# Exploring a nanobody interface with a DUF1819 protein

The target was a DUF1819 domain-containing protein from Halanaerobiales.

Target sequence: MKGFDRPLKPEWVYEMIQRLEVGDKLSEHKEELDEVLKELTGKTGKRKVRTVIGRYFLKDLDKPRQRSVQDSLIFRLIKEQQLDEVKPVMLFNLLVKAPILQYFSEQLFNLYERQQEINAAFLRKKAYQRIGERDIARRSLRNFLSTLTDFGILQQQDRKIFIWNKRLIVNEENFINFLKLYSKFYLKSPQISLNDLPEYLLFYFDLPNVREIAQKYNNVHWDYTRRLQAAIVTLY

Starting nanobody, numbered sequentially along the chain: QLQLVESGGGLVQAGGSLRLSCTASGSALTIGWFRQGPGKEREFVAVISTLFDRTYYVDSVKGRFTISRDNAKNTLYLQMNSLKSEDTAVYYCAAVGYSNVLKLYWGKGTRVTVSS

Predicted starting complex, target first:
């Protein structure tokens, strides 16, 4: 399981993308991108953040040697929307693309109600047991919790204790984008059973009415099939 | 603003064939065909999925209609074979752009009349 090597701030992702265009070679923009990261003191830290942002927001996951900005849904959305509007989509893009973040999200979902404090030491012990690589588990969990804090999902109370903030509001347009990202990167299938949406990836968000959206955009974004107990969209 | 222009409509005998074309002014996320028959609501006909490069058809046209595209020309095609009188309609090209996925762009339509 690939680790999550650096925490991300949504402002870093947003500001980097404003300085880039599709087809740009990332090596030719290092100074501009490092200016976005000027709060980091070391070259290694900046490079690792650029690498993580590049992997999840700028490149094709299936083409790790890609050197240029790919034309993608997430790149276009961040280019065109305001930060606060697109922030939920940024986070969901990370979640569907990173299996280790899916694992940590599942642990949070299963272990904690929203009124409970989150104990990072307990989560680290469980992550070590699952991942089997102590340094990867510790760093990835720390970076995950820090990223959720920077996205506004959590608030850090002390070194090991986090509490829940309000869910991020997802508008109708961006819920359609959630389904496209989920289909492409998590399911890897155009067919989504709406009854089987992964609550452990979605519980960070305040979503619009799923059945109303499915019906409203039938034959626009998908073919919507509703039968007794099944509600299925087949994305176009 | 994405602009869509259809062509290829006309009068054809039942059992005949027509090929419709739609030229887009730019790239679209999803592009397909709808039709509206006399006194009827506009209905879905066919679409090409950009997520998985798959085609989808309404049941009434499966096996008779084929949707395809030429990305170099930003052109979508609908090959209509074994035409029936119930295929008589105005055929509309429709697309979703990148910037606002809630907005569906429409062409002005091309008229297909199938005579018996």
């Amino acid at each position: 399981m690939k680790g999550f090597d650096r925490p991300l701030k949504p402002e870093w992702v947003y500001e980097m993308i404003q300085r880039l265009e599709v087809g740009d070679k990332l090596s030719e923009h290092k100074e501009e991108l490092d200016e976005v990261l000027k709060e980091l003191t070391g070259k290694t830290g900046k490079r690792k953040v650029r690498t993580v942002i590049g992997r999840y927001f700028l490149k094709d996951l299936d083409k790790p040697r890609q050197r240029s900005v790919q034309d993608s849904l997430i790149f276009r959305l961040i280019k065109e929307q305001q930060l606060d509007e697109v922030k939920p989509v940024m986070l969901f893009n990370l979640l569907v693309k990173a299996p280790i973040l899916q694992y940590f999200s599942e642990q949070l979902f299963n272990l904690y109600e929203r009124q409970q404090e989150i104990n990072a030491a307990f989560l680290r012990k469980k992550a070590y047991q699952r991942i089997g690589e102590r340094d990867i588990a510790r760093r990835s969990l720390r970076n995950f919790l820090s990223t959720l804090t920077d996205f506004g999902i959590l608030q850090q109370q002390d070194r090991k204790i986090f509490i829940w903030n309000k869910r991020l509001i997802v508008n109708e347009e961006n819920f359609i984008n959630f389904l496209k990202l989920y289909s492409k990167f998590y399911l890897k299938s155009p067919q989504i059973s709406l009854n089987d949406l992964p609550e452990y990836l979605l519980f960070y968000f305040d979503l619009p009415n799923v059945r109303e959206i499915a019906q409203k955009y039938n034959n626009v974004h998908w073919d919507y099939t509703r039968r007794l107990q099944a509600a299925i969209v087949t994305l176009y | 603003q994405l602009q869509l222009v259809e062509s290829g409509g006309g009068l054809v005998q039942a059992g005949g064939s027509l090929r419709l074309s739609c030229t887009a002014s730019g790239s679209a996320l999803t592009i397909g065909w709808f039709r509206q028959g006399p006194g009827k609501e506009r209905e879905f006909v066919a679409v090409i999925s950009t997520l998985f490069d798959r085609t989808y058809y309404v049941d009434s046209v499966k096996g008779r209609f084929t949707i395809s595209r030429d990305n170099a020309k930003n052109t979508l095609y609908l090959q209509m074979n074994s035409l029936k009188s119930e295929d008589t309609a105005v055929y509309y090209c429709a697309a979703v752009g990148y910037s606002n996925v809630l907005k569906l762009y429409w062409g002005k339509g091309t008229r297909v009349t199938v005579s018996s």

All structures and effects on binding described here were computed, not measured.

## The binder's CDR2 and CDR3 loops

The first candidate combined two binder swaps, Ser49Phe + Asn100Tyr. Neither old residue had assignable contacts, because the starting nanobody could not be placed reliably on the target. With these swaps, the binder ranked below the parent sequence in predicted binding. Its placement remained uncertain, leaving no structural explanation, and both swaps were dropped.

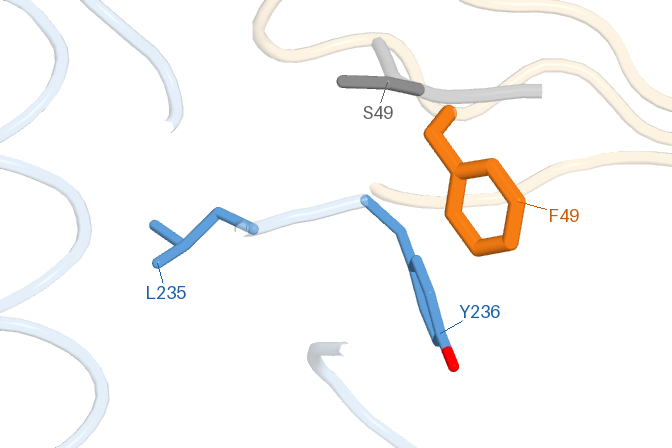
Ser49Phe is shown near target Leu235 and Tyr236, with the old side chain gray, the new one orange and target residues blue. Each close-up shows one of several predicted models, with close polar atoms joined by dashes; only those that persist from model to model count as bonds in the text.

Lys103Phe replaced a positive side chain, also without known partners, with an aromatic one. Predicted binding moved downward. Again no dependable arrangement emerged to explain why, and Lys103 stayed.

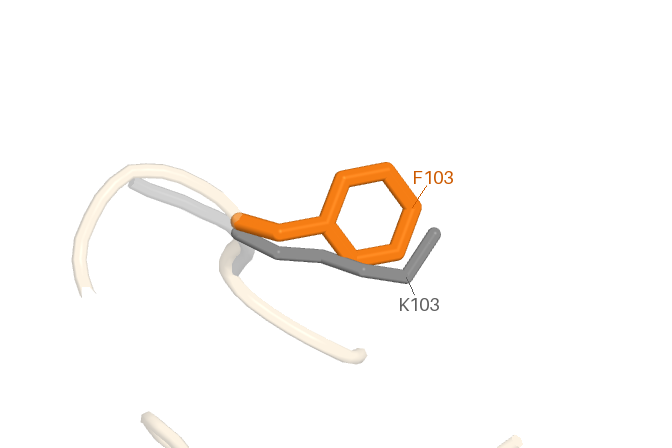
Lys103Phe is shown with no target residue close enough to draw.

Phe52Trp enlarged an aromatic residue whose contacts were likewise undefined. In the model, this swap appeared to leave the nanobody better at binding the target. The complex now had a credible arrangement, with Trp52 lying against target Ser183, Lys184, Lys188, Ser189 and Pro190, where a helix gave way to a loop, and hydrogen-bonding to Ser183. Tryptophan offers a broader surface than phenylalanine and a ring NH, both of which probably suited this site. This candidate became the parent sequence.

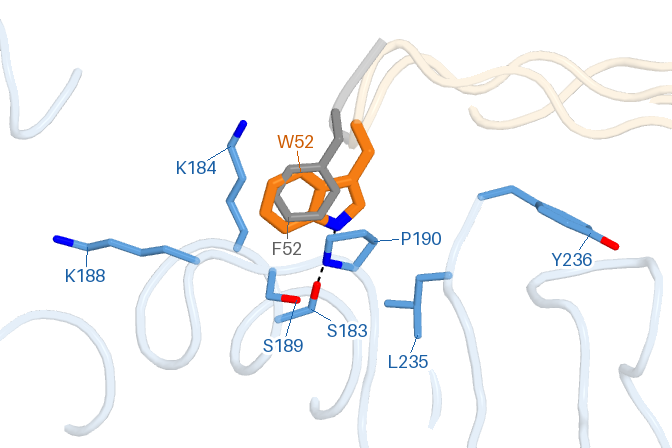
Phe52Trp is shown with target Ser183, Lys184, Lys188, Ser189 and Pro190.

Tyr98Val shrank a binder residue that rested against Arg76 on a target helix. The variant's affinity was estimated to be lower than that of the parent sequence. Valine still touched Arg76, but its small branched side chain probably covered the long arginine less well than a flat ring. Tyr98 was retained.

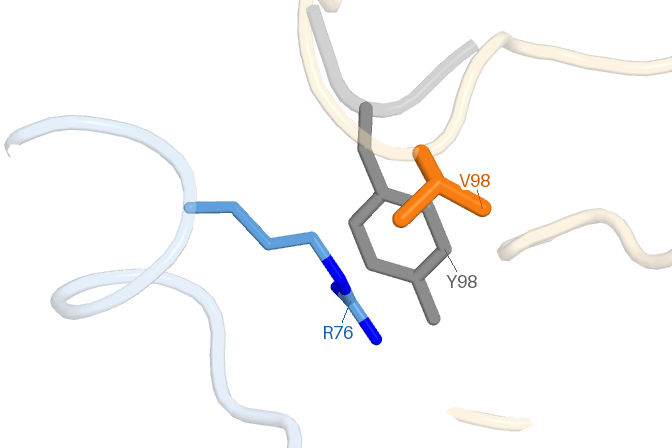
Tyr98Val is shown beside target Arg76.

## The target loops around Val220 and Pro190

Thr30Asn changed a binder residue that only grazed target Val220 and Tyr236. Interaction with the target was predicted to be favoured by the swap. Asn30 formed a hydrogen bond to the backbone of Val220, suggesting that its amide reached a partner the shorter threonine could not. Even a hydrophobic target residue offers polar backbone atoms. Asn30 was carried forward alongside Trp52.

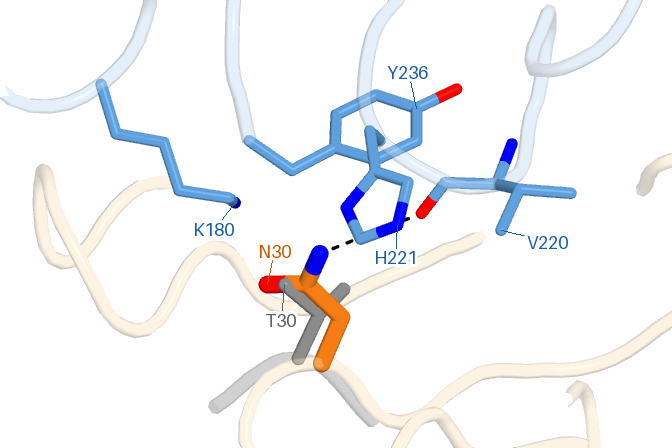
Thr30Asn is shown with target Lys180, Val220, His221 and Tyr236.

Asn30Gly + Trp52Phe altered both the residue bonded to target Val220 and the ring lying between target Ser183 and Pro190. In the predictions, this candidate performed far worse against the target than the parent sequence. The binder could no longer be positioned with confidence. Removing two hydrogen-bonding side chains was a plausible cause, although this pair could not show how much each mattered. Neither swap was kept.

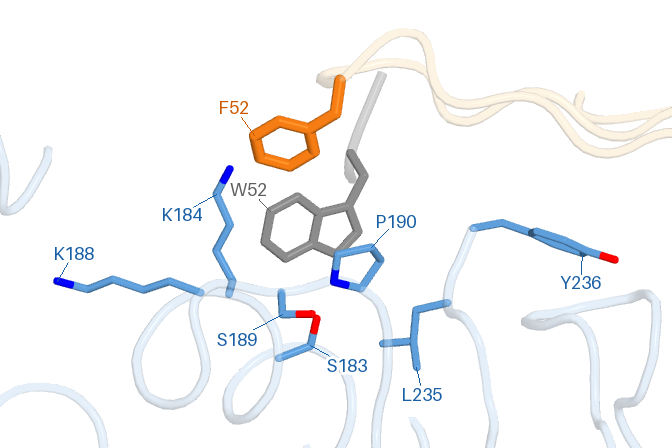
Trp52Phe is laid onto the earlier design's pose, near target Ser183, Lys184 and Pro190.

Trp52Val exchanged that same ring, with its broad packing and its bond to target Ser183, for a compact aliphatic group. With this swap, the nanobody ranked below the parent sequence in modelled binding. Val52 made no consistent contact with the target, so hydrophobic character without reach seemed insufficient. Trp52 remained.

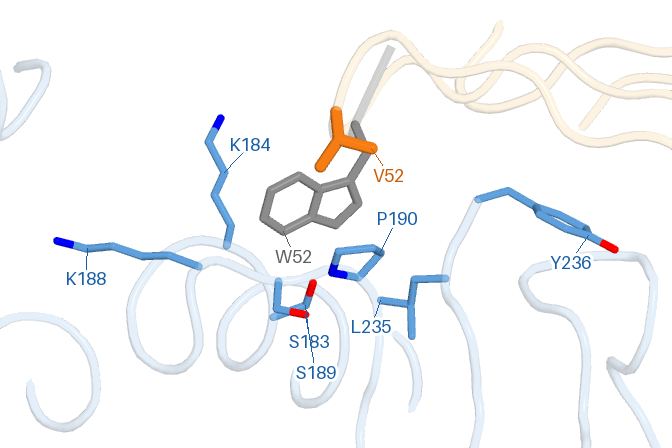
Trp52Val is shown with target Ser183, Lys184, Lys188, Ser189 and Pro190.

Leu104Gly removed a binder side chain that leaned on target Val220. The direction of predicted binding was sharply downward. No reliable placement survived. Glycine probably gave up a useful hydrophobic contact and may also have loosened the binder's loop, and the parent sequence kept Leu104.

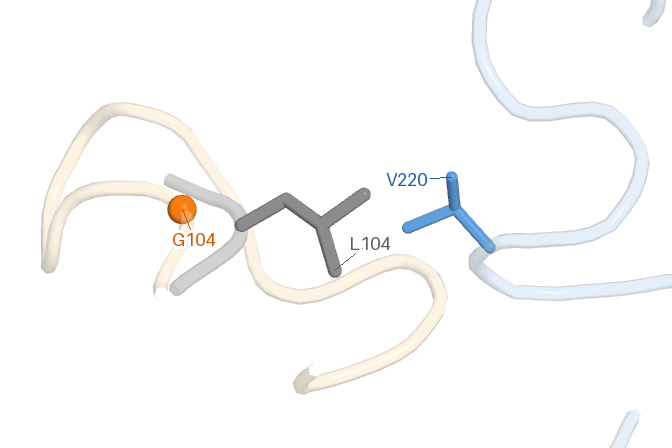
Leu104Gly is laid onto the earlier design's pose, beside target Val220.

## The target's Glu173 helix and its surroundings

Leu102Thr changed a binder residue nestled against target Glu172, Glu173 and Tyr217. In the model, it appeared to make the nanobody a better binder. Thr102 kept all three neighbours, and binder Asn100 gained a contact with Glu173. A smaller, partly polar side chain probably fitted beside the glutamates more comfortably than leucine did. Thr102 joined the parent sequence.

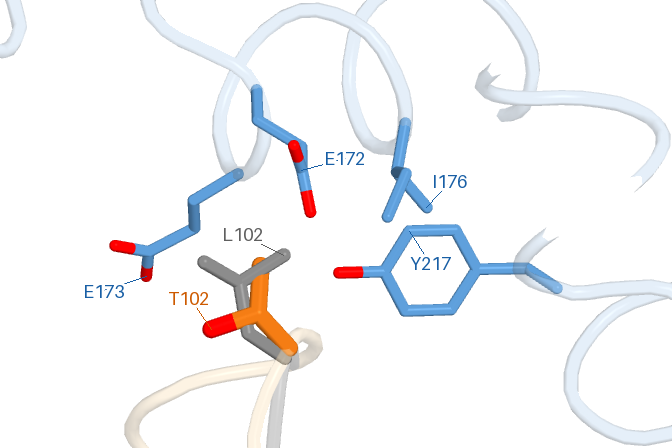
Leu102Thr is shown with target Glu172, Glu173, Ile176 and Tyr217.

Asn100Arg put a positive charge where asparagine had touched target Glu173. The variant's affinity was estimated to be close to that of the parent sequence. Arg100 kept the contact and formed a salt bridge with Glu173. Elsewhere, binder Arg54 reached target Pro190, and the backbone of binder Val101 bonded to Glu173. The cost of desolvating and immobilizing arginine may have cancelled these gains. The swap was not adopted.

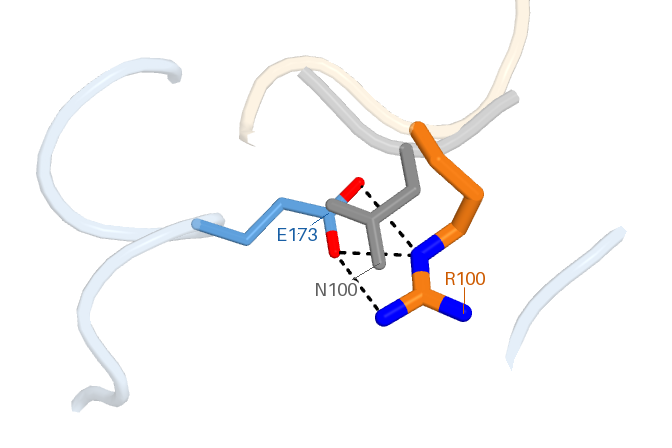
Asn100Arg is shown beside target Glu173.

Val101Leu lengthened a binder residue that sat against target Glu173, Ile176 and His221 and bonded to His221 through its own backbone. Interaction with the target was predicted to be essentially unaffected. Leu101 preserved those contacts and added a backbone hydrogen bond to Glu173. Binder Arg54 met target Pro190, while binder Asn100 lost its contact with Glu173. Extra hydrophobic bulk apparently offered no net benefit, and the parent sequence stood.

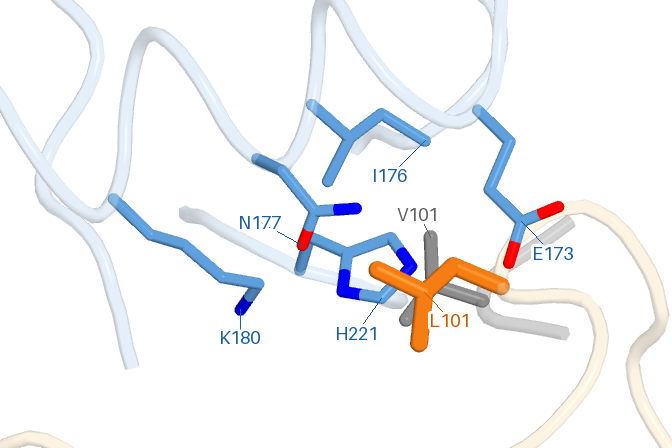
Val101Leu is shown with target Glu173, Ile176, Asn177 and His221.

Leu104Arg placed a charged side chain where leucine had met target Val220. This candidate was predicted to perform far worse than the parent sequence. Yet Arg104 still touched Val220 and even hydrogen-bonded to the backbone of target Asn219. Together with the glycine result, this suggested that the position needed a hydrophobic side chain, whose loss a new polar bond could not repay. Leu104 stayed.

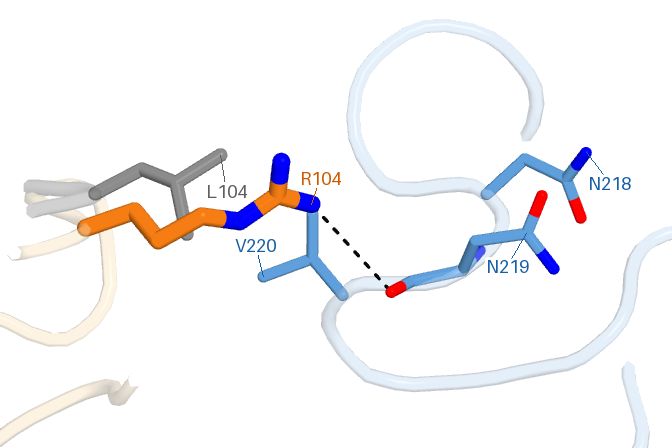
Leu104Arg is shown with target Asn218, Asn219 and Val220.

Thr50Arg + Val101Asn paired swaps in two binder loops. Thr50 had no persistent target partner, whereas Val101 contacted target Glu173, Ile176 and His221. With both swaps, the binder ranked above the parent sequence in predicted binding.

Arg50 also lacked a steady partner. Asn101 retained valine's packing and backbone bond to His221, and added hydrogen bonds to target Asn177 and the backbone of Glu173. Binder Leu51 gained contact with target Leu235, and binder Ser99 bonded to target Glu80. Binder Asn100 traded packing against Glu173 for a bond through its own backbone, while Trp52 lost its packing against target Ser183 but kept the hydrogen bond. The new amide at 101 offered the most visible explanation, but neither swap was tested alone, so neither could take the credit. Both were carried forward.

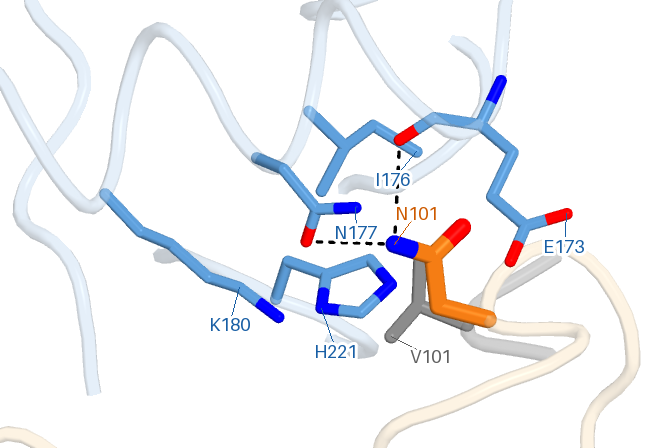
Val101Asn is shown with target Glu173, Ile176, Asn177 and His221.

## The target patches at Ser183 and Tyr217

Trp52Phe, now on its own, changed the ring that bonded to target Ser183 and covered Lys184, Lys188, Ser189 and Pro190. Computed binding went steeply downward. Phe52 touched Ser183, Lys184, Ser189 and Pro190, but lacked the hydrogen bond and the Lys188 contact. Binder Leu51 also shifted from target Leu235 to Lys184. As with the earlier swaps here, tryptophan's combination of size and a hydrogen-bond donor seemed to matter, and it was retained.

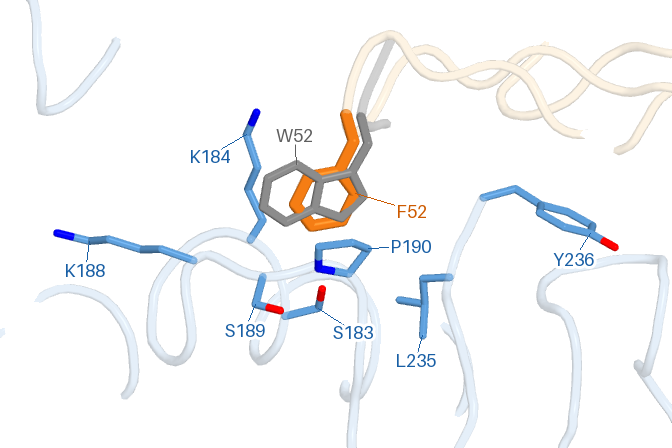
Trp52Phe is shown with target Ser183, Lys184, Lys188, Pro190 and Leu235.

Thr102Gln extended the binder side chain lying against target Glu172, Glu173 and Tyr217. In the model, this appeared to leave the nanobody far worse at binding. Gln102 hydrogen-bonded to Glu172 and Tyr217, and binder Leu51 and Trp52 gained packing against target Lys184 and Ser183, respectively. However, binder Asn30 lost its bond to target Val220, and Leu51 left target Leu235. Since threonine had also outranked leucine, a longer side chain may have pushed the binder out of its preferred seating. The swap was discarded.

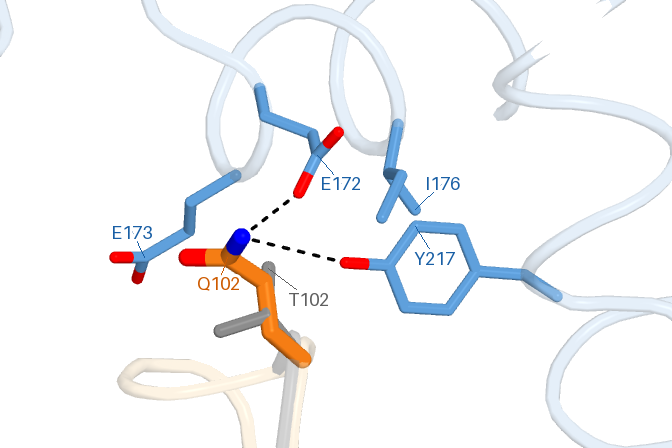
Thr102Gln is shown with target Glu172, Glu173, Ile176 and Tyr217.

## The whole interface

The best design carried Thr30Asn + Thr50Arg + Phe52Trp + Val101Asn + Leu102Thr. Its predicted binding was far better than the starting nanobody's, and its interface was modelled with confidence.

Final sequence: QLQLVESGGGLVQAGGSLRLSCTASGSALNIGWFRQGPGKEREFVAVISRLWDRTYYVDSVKGRFTISRDNAKNTLYLQMNSLKSEDTAVYYCAAVGYSNNTKLYWGKGTRVTVSS

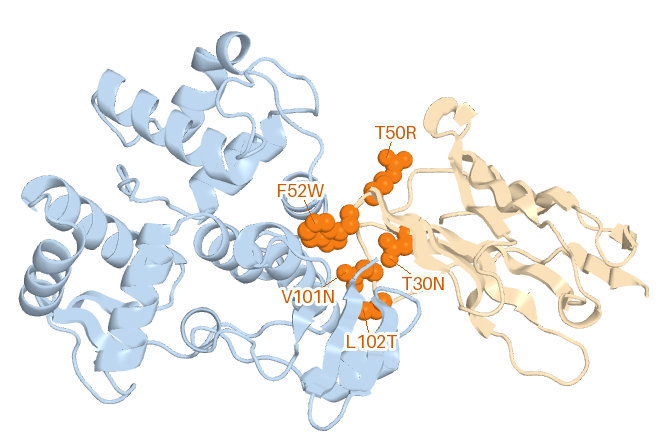
The final complex is shown with the target pale blue, the binder pale orange and side chains that differ from the start as orange spheres.

The predictions favoured a binder with tryptophan at 52, spanning the target's Ser183 to Pro190 patch, an aromatic tyrosine at 98 against target Arg76, and a hydrophobic leucine at 104 against target Val220. They also favoured compact polar residues: asparagine at 30 for the Val220 backbone, and threonine at 102 beside target Glu172 and Glu173. Asparagine at 101, facing target Asn177, was supported only together with arginine at 50.

They argued against shrinking binder positions 52 or 98, lengthening 102, or putting glycine or arginine at 104. An added salt bridge or hydrogen bond was no guarantee of better predicted binding, so each new contact had to be weighed against what the swap disturbed.